# A nanobody against a conserved archaeal protein

The target is a conserved archaeal protein, with the sequence: MVEAYLLILARKGRSIDLANKLMRMHWIKKLDLTQGEYDLIAEITAKNENKLVNIVHENIEKLGDVELISPLIVRY

The starting nanobody, numbered sequentially along its chain, is: QVQLVETGGGLVQAGGSLRLSCAASGNIFSIFLMGWFRQAPGKQRELVAAINSGGVTMYADSVKGRFTISRDNTKGSVYLQMNSLKPEDTAVYYCAALLEDDPDPNNYYWGRGTQVTVSS

A model of the two together, with the target as the first chain:
């Protein structure tokens, strides 16, 4: 089990729509709306690092509302 | 199809508290996300807080630490505990729901709204 924080920049005007889509994903643990360089911070879990990479590339980056994702893997 | 009814709005002094309730009826077990939006006169409707069926919450930055959303999935009810209220919290508060498997992920069902007024 690995955990990561995703710093997410949404396309202009799309942050709430993106948040709604992410809230539907079973791997989401927490989602925060933020001000500043990023629009959202998501806390996610995955079985392992390979699954984490797959979630980012296949489930999040392919959403039309994402401009940029910066993943931070939690070290235990 | 769901219907949403808000209660608990009113007039309160700054620093005070209110608790909003929203009761869903109809196909309540299809509800995935419930939440609260608010709209002040002359402003756009904005998200306040939301909670999904798994209990994961989302808050607007302006209400973090002051408002708490909670949900009873068996009743189809959502609640908003609003503490440390400020005049800028004055708005009509709308209950909202998103259904599971809706092809439009942003197709909200809306309540009629309840007025919250915070006097200085």
């Amino acid at each position: 089990m690995v955990e990561a924080y995703l710093l997410i920049l949404a396309r202009k005007g799309r942050s709430i729509d993106l948040a709604n889509k992410l809230m539907r994903m079973h791997w989401i643990k927490k989602l925060d709306l933020t001000q500043g360089e990023y629009d959202l911070i998501a806390e996610i879990t995955a079985k392992n690092e390979n699954k984490l990479v797959n979630i980012v590339h296949e489930n999040i980056e392919k959403l039309g509302d994402v401009e940029l994702i910066s993943p931070l893997i939690v070290r235990y | 199809q769901v219907q949403l009814v808000e209660t608990g709005g009113g007039l309160v002094q700054a620093g005070g508290s209110l608790r909003l309730s929203c009761a869903a009826s109809g196909n309540i077990f299809s509800i995935f996300l419930m939440g609260w939006f608010r709209q002040a006169p002359g402003k756009q409707r904005e998200l306040v807080a939301a909670i999904n069926s798994g209990g994961v919450t989302m808050y607007a930055d302006s209400v973090k630490g002051r408002f708490t959303i909670s949900r009873d999935n068996t009743k189809g009810s959502v609640y908003l505990q609003m503490n440390s209220l400020k005049p800028e919290d004055t708005a009509v508060y709308y209950c909202a729901a998103l259904l599971e498997d809706d092809p439009d992920p942003n197709n909200y069902y809306w309540g009629r709204g309840t007025q919250v007024t915070v006097s200085s």

All structures and binding outcomes described here are predicted in silico rather than measured.

## The CDR3 and CDR2 loops

The replacement P105G removes a CDR3 proline that rests against target Lys21. The variant is predicted to be a far better binder than the starting design and becomes the template. The Gly105 backbone hydrogen-bonds to target Asn20, although binder Val56 and Lys64 lose contacts with target Lys29 and Leu33, respectively. Removing the proline ring frees a backbone amide and loosens the loop, which probably lets it settle against the target helix.

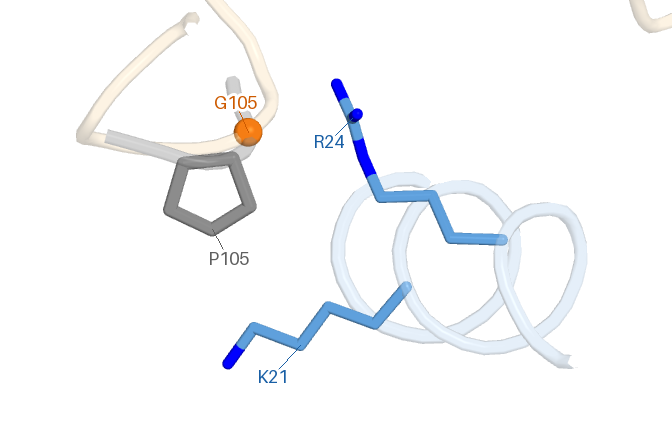
P105G near target Lys21 and Arg24, with the old side chain in gray, the new one in orange and target residues in blue. Throughout, dashed lines are the polar contacts of just the one model drawn; the description keeps to bonds found in a majority of the models.

T57V alters a CDR2 threonine whose backbone hydrogen-bonds to that of target Leu31. Predicted association is disfavored relative to the template, which is retained. Val57 only grazes target Met23 and Leu31, and the backbone bond is gone, suggesting that in this setting the loop sits less well against the target strand.

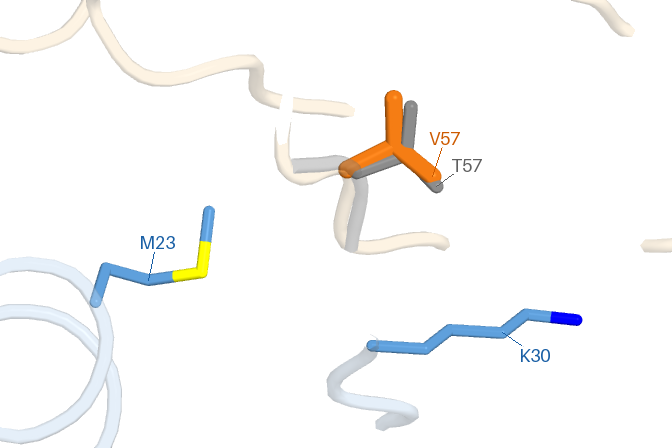
T57V beside target Met23 and Lys30.

G105D places an acidic side chain on the glycine whose backbone bonds to target Asn20. For predicted binding the replacement is inconsequential, and the template keeps glycine. Asp105 preserves the bond, contacts target Lys21 and Arg24 and forms a salt bridge with the latter, while binder Asn106 loses its packing on target Asp17. These changes may cancel, and the parity suggests that escaping proline matters more than having glycine.

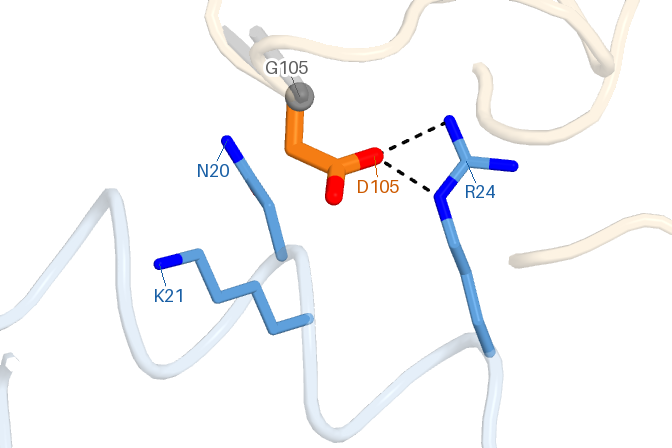
G105D with target Asn20, Lys21 and Arg24.

## Contacts around target Met23 and Asn20

L33P replaces the binder's CDR1 leucine, which lies against target Met23. Set against the template, the variant is a much weaker binder in the prediction. No reliable complex emerges, so new contacts cannot be assigned. Proline may both withdraw hydrophobic surface and distort the backbone.

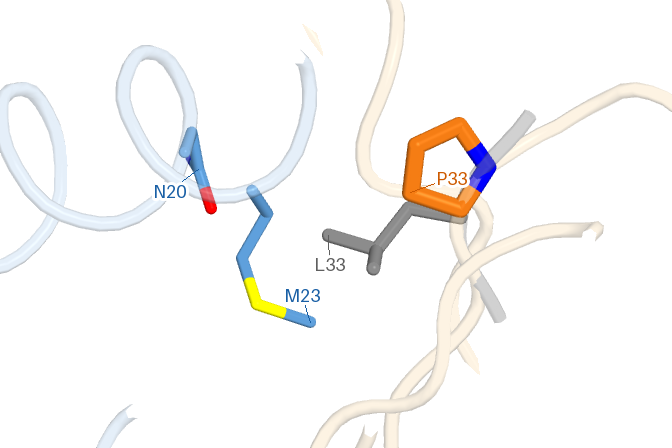
L33P overlaid on the earlier design's pose, near target Asn20 and Met23.

In CDR2, N52V removes an asparagine that packs against target Met23 and hydrogen-bonds to its backbone. Predicted affinity decreases sharply, and the binding mode becomes uncertain. Valine has no polar group with which to make that bond, a likely cause of the loss.

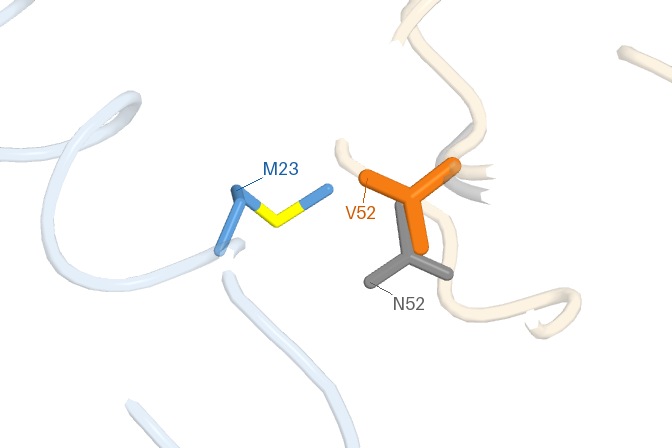
N52V next to target Met23.

L98S shortens a CDR3 leucine that contacts target Asn20. The variant is modelled as a far worse binder than the template, with no well-defined placement. Although Asn20 is polar, the leucine's shape and nonpolar bulk appear to suit this site better than a small hydroxyl-bearing side chain.

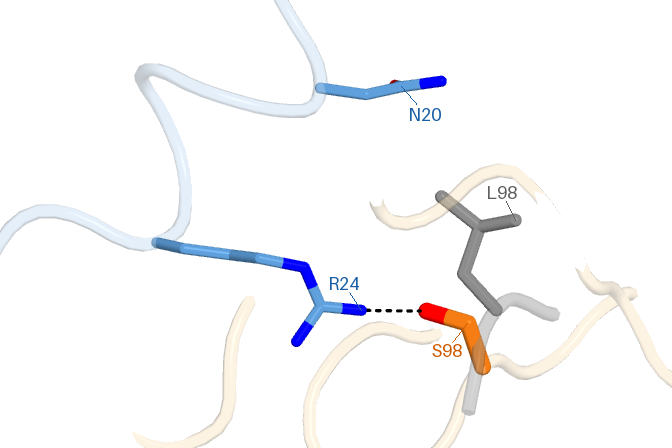
L98S with target Asn20 and Arg24.

Y108L exchanges the CDR3 tyrosine that hydrogen-bonds to target Asn20. Computed association is strongly disfavored relative to the template, and no dependable pose is found. Leucine lacks both the hydroxyl and the ring, and either could be the missing feature.

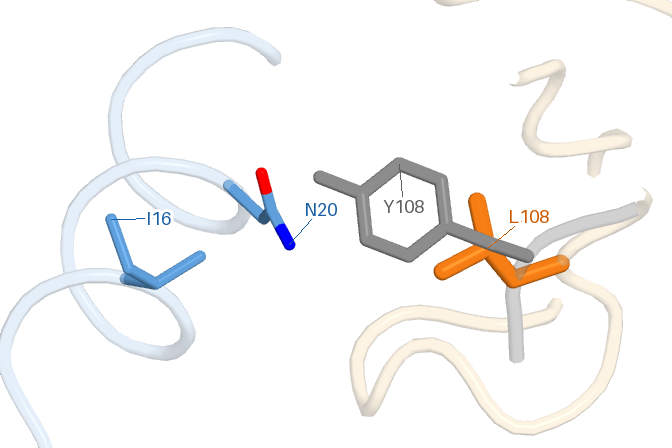
L108 of the Y108L variant, superposed on the earlier design's pose near target Ile16 and Asn20.

L33F/N52G alters two binder residues that contact target Met23, enlarging the leucine and removing the hydrogen-bonding asparagine side chain. The pair is predicted to be very harmful to binding, leaving the complex unresolved. Crowding by phenylalanine and loss of the asparagine's bond are both plausible, but their effects cannot be separated.

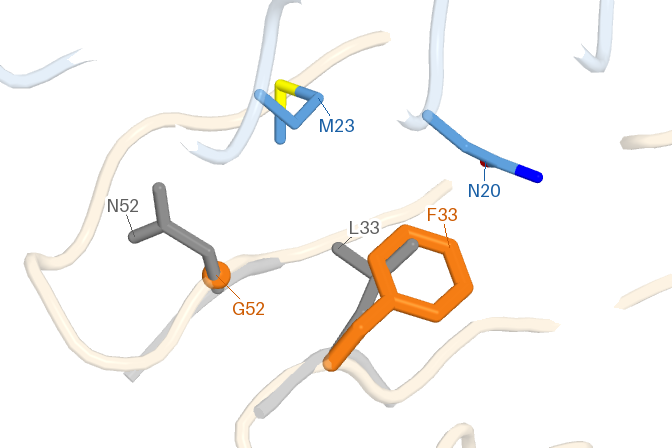
L33F/N52G overlaid on the earlier design's pose, with target Asn20 and Met23.

L98G removes altogether the leucine side chain that meets target Asn20. The variant is expected to bind much more weakly than the template and adopts no convincing orientation. As with serine, the likely problem is the space left unfilled, here perhaps compounded by a more flexible backbone.

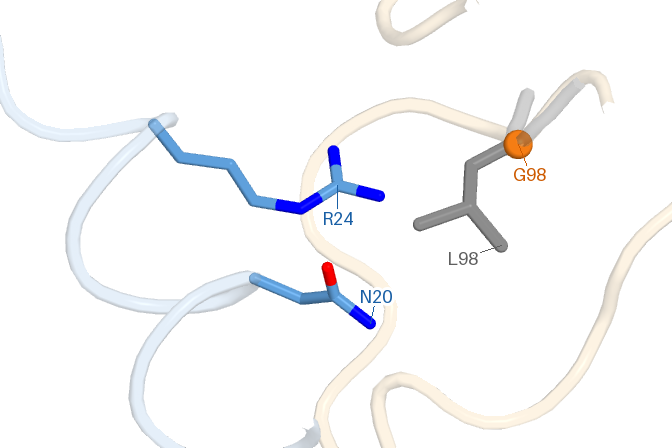
L98G placed on the earlier design's pose, near target Asn20 and Arg24.

F32W enlarges the CDR1 aromatic residue that lies against target Met23 and Arg24. Modelled affinity falls steeply, and the binder's position is no longer well determined. Since aromatic character is preserved, the larger indole probably fits this surface poorly.

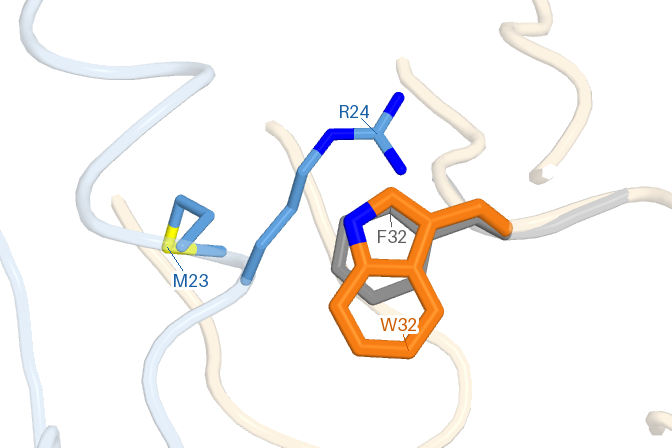
F32W superposed on the earlier design's pose, with target Met23 and Arg24.

## CDR2 and the target strand

T57V/Y59K changes two CDR2 residues that pair backbone to backbone with the target, Thr57 with Leu31 and Tyr59 with Leu33. The variant is predicted to be a better binder and becomes the template. Val57 now keeps the bond to target Leu31, and the Lys59 backbone bonds to both leucines. Binder Val56 regains target Lys29 and Tyr108 packs against target Asn20, while binder Lys64 loses its packing on target Asp32. Tighter strand pairing may explain the gain. Because T57V alone is unfavorable, Y59K seems to make the difference, although it is never tested without Val57.

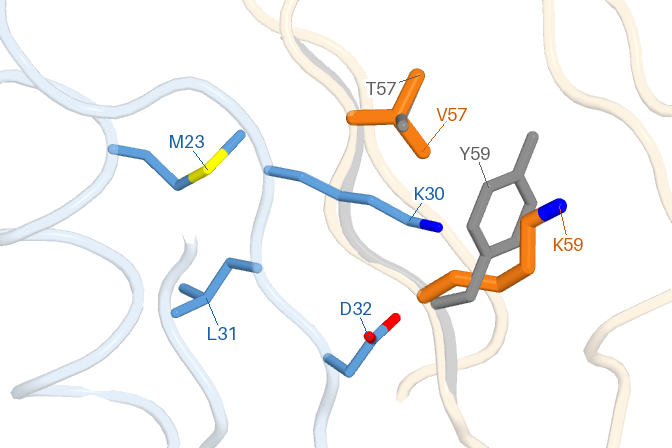
T57V/Y59K alongside target Met23, Lys30, Leu31 and Asp32.

M58Y replaces the intervening methionine, which nestles against target Met23, Leu31 and Leu33. Predicted association is heavily disfavored relative to the template, and no credible complex forms. A rigid ring probably cannot follow this hydrophobic surface as a flexible methionine can.

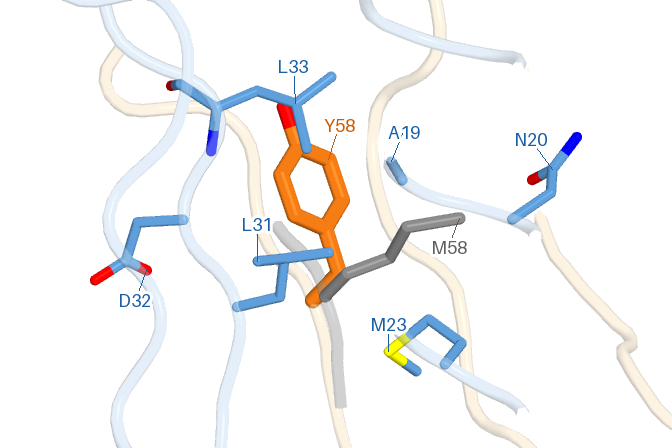
M58Y overlaid on the earlier design's pose, among target Ala19, Met23, Leu31 and Leu33.

S53N changes a CDR2 serine with no persistent target contact. The replacement is beneficial for predicted binding and is carried into the template. Asn53 makes no lasting contact either, so the contacts do not explain the improvement.

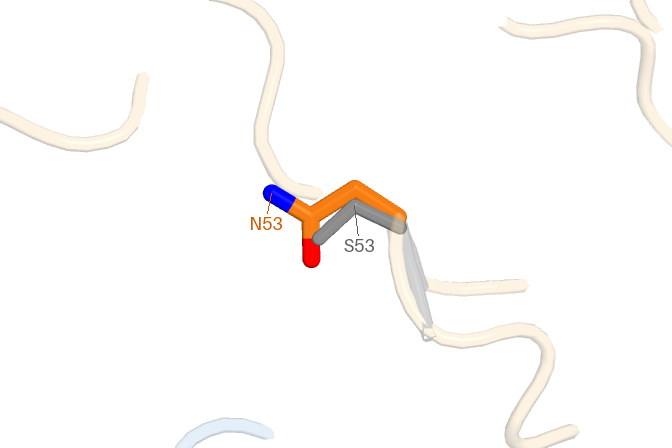
S53N, with no target residue close enough to be drawn.

## The target helix and adjoining hydrophobic patch

L98R puts a long, charged side chain in place of the binder leucine that contacts target Asn20. The variant is a far weaker predicted binder than the template and lacks a trustworthy pose. Taken with the serine and glycine variants, this suggests a need for a medium-sized hydrophobic residue, rather than bulk alone.

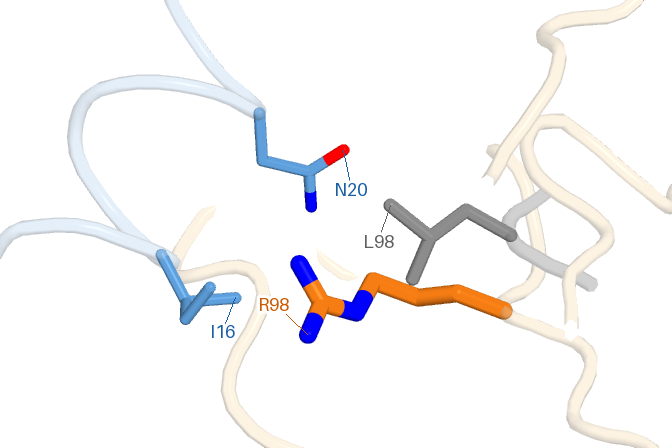
L98R near target Ile16 and Asn20.

L33P/Y108H replaces binder Leu33, now only brushing target Asn20 and Met23, and Tyr108, which packs against and hydrogen-bonds to Asn20. Expected affinity drops greatly, and the arrangement of the complex is uncertain. L33P alone is similarly damaging in an earlier template, so little can be concluded about histidine.

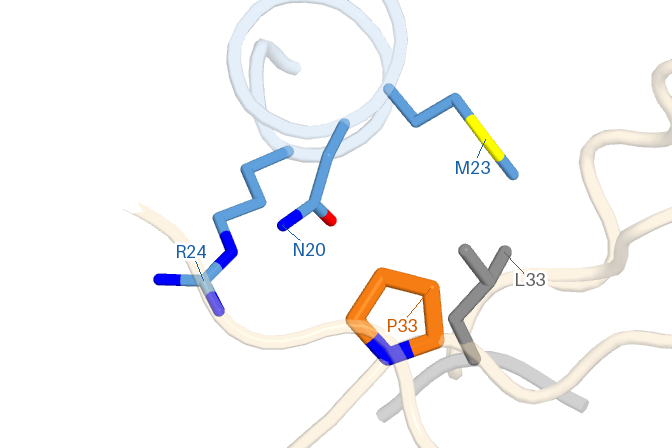
The L33P replacement with target Asn20, Met23 and Arg24.

M58F introduces a ring where the binder's methionine contacts target Ala19, Met23, Leu31 and Leu33. The variant is computed to be a much worse binder than the template, again without a settled pose. Phenylalanine fares as poorly as tyrosine, which points to the ring's shape rather than the hydroxyl as the obstacle.

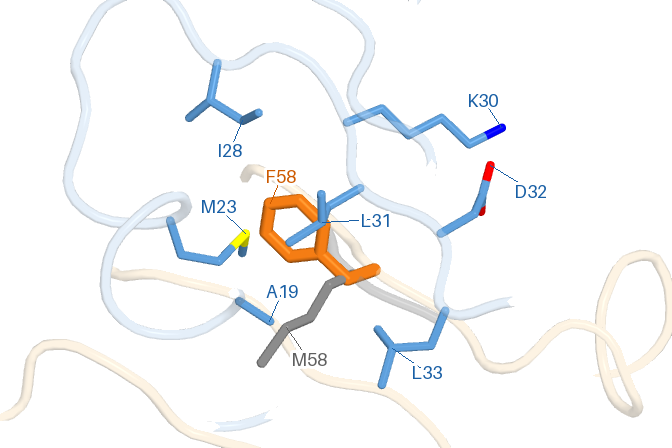
M58F superposed on the earlier design's pose, with target Ala19, Met23, Leu31 and Leu33.

## The assembled interface

The best design carries S53N/T57V/Y59K/P105G. It has a confidently modelled interface and is predicted to bind far better than the starting nanobody.

Its sequence is: QVQLVETGGGLVQAGGSLRLSCAASGNIFSIFLMGWFRQAPGKQRELVAAINNGGVVMKADSVKGRFTISRDNTKGSVYLQMNSLKPEDTAVYYCAALLEDDPDGNNYYWGRGTQVTVSS

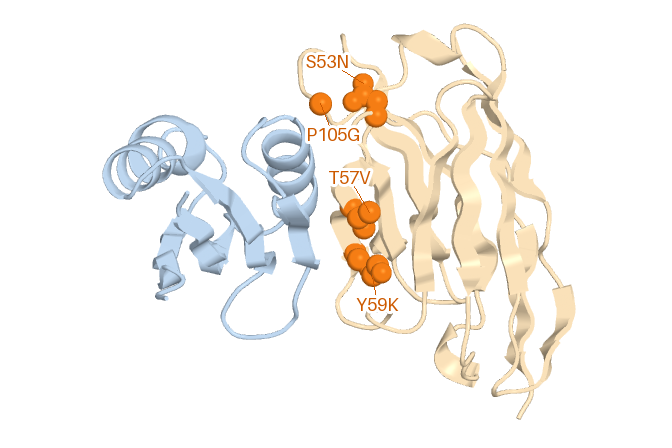
The final complex, with the target in pale blue, the binder in pale orange and side chains that differ from the start as orange spheres.

The predictions favor a binder that engages both the target helix and the neighboring strand. Around target Met23, they favor a phenylalanine-sized ring at binder position 32, leucine at 33, a hydrogen-bonding asparagine at 52 and a flexible methionine at 58 that also reaches target Ala19, Leu31 and Leu33. At target Asn20, they favor hydrophobic packing from Leu98 and hydrogen bonding from Tyr108. Position 105 does equally well with glycine or aspartate, and Asn53 helps for reasons that remain unclear.

Along the strand, the favored arrangement is backbone pairing with target Leu31 and Leu33, with Val57 accompanied by Lys59. Further contacts, whose importance is untested, include binder Leu47 against target Ile16 and Leu33, the backbones of binder Leu99 and Glu100 bonded to target Arg24, and a salt bridge from binder Lys64 to target Asp32.

The predictions disfavor proline at 33 or 105, tryptophan at 32, valine at 52, aromatic rings at 58, small or positively charged residues at 98, and leucine at 108. An added salt bridge to target Arg24 brings no net predicted gain, so close fit and backbone hydrogen bonding appear to be the better guides.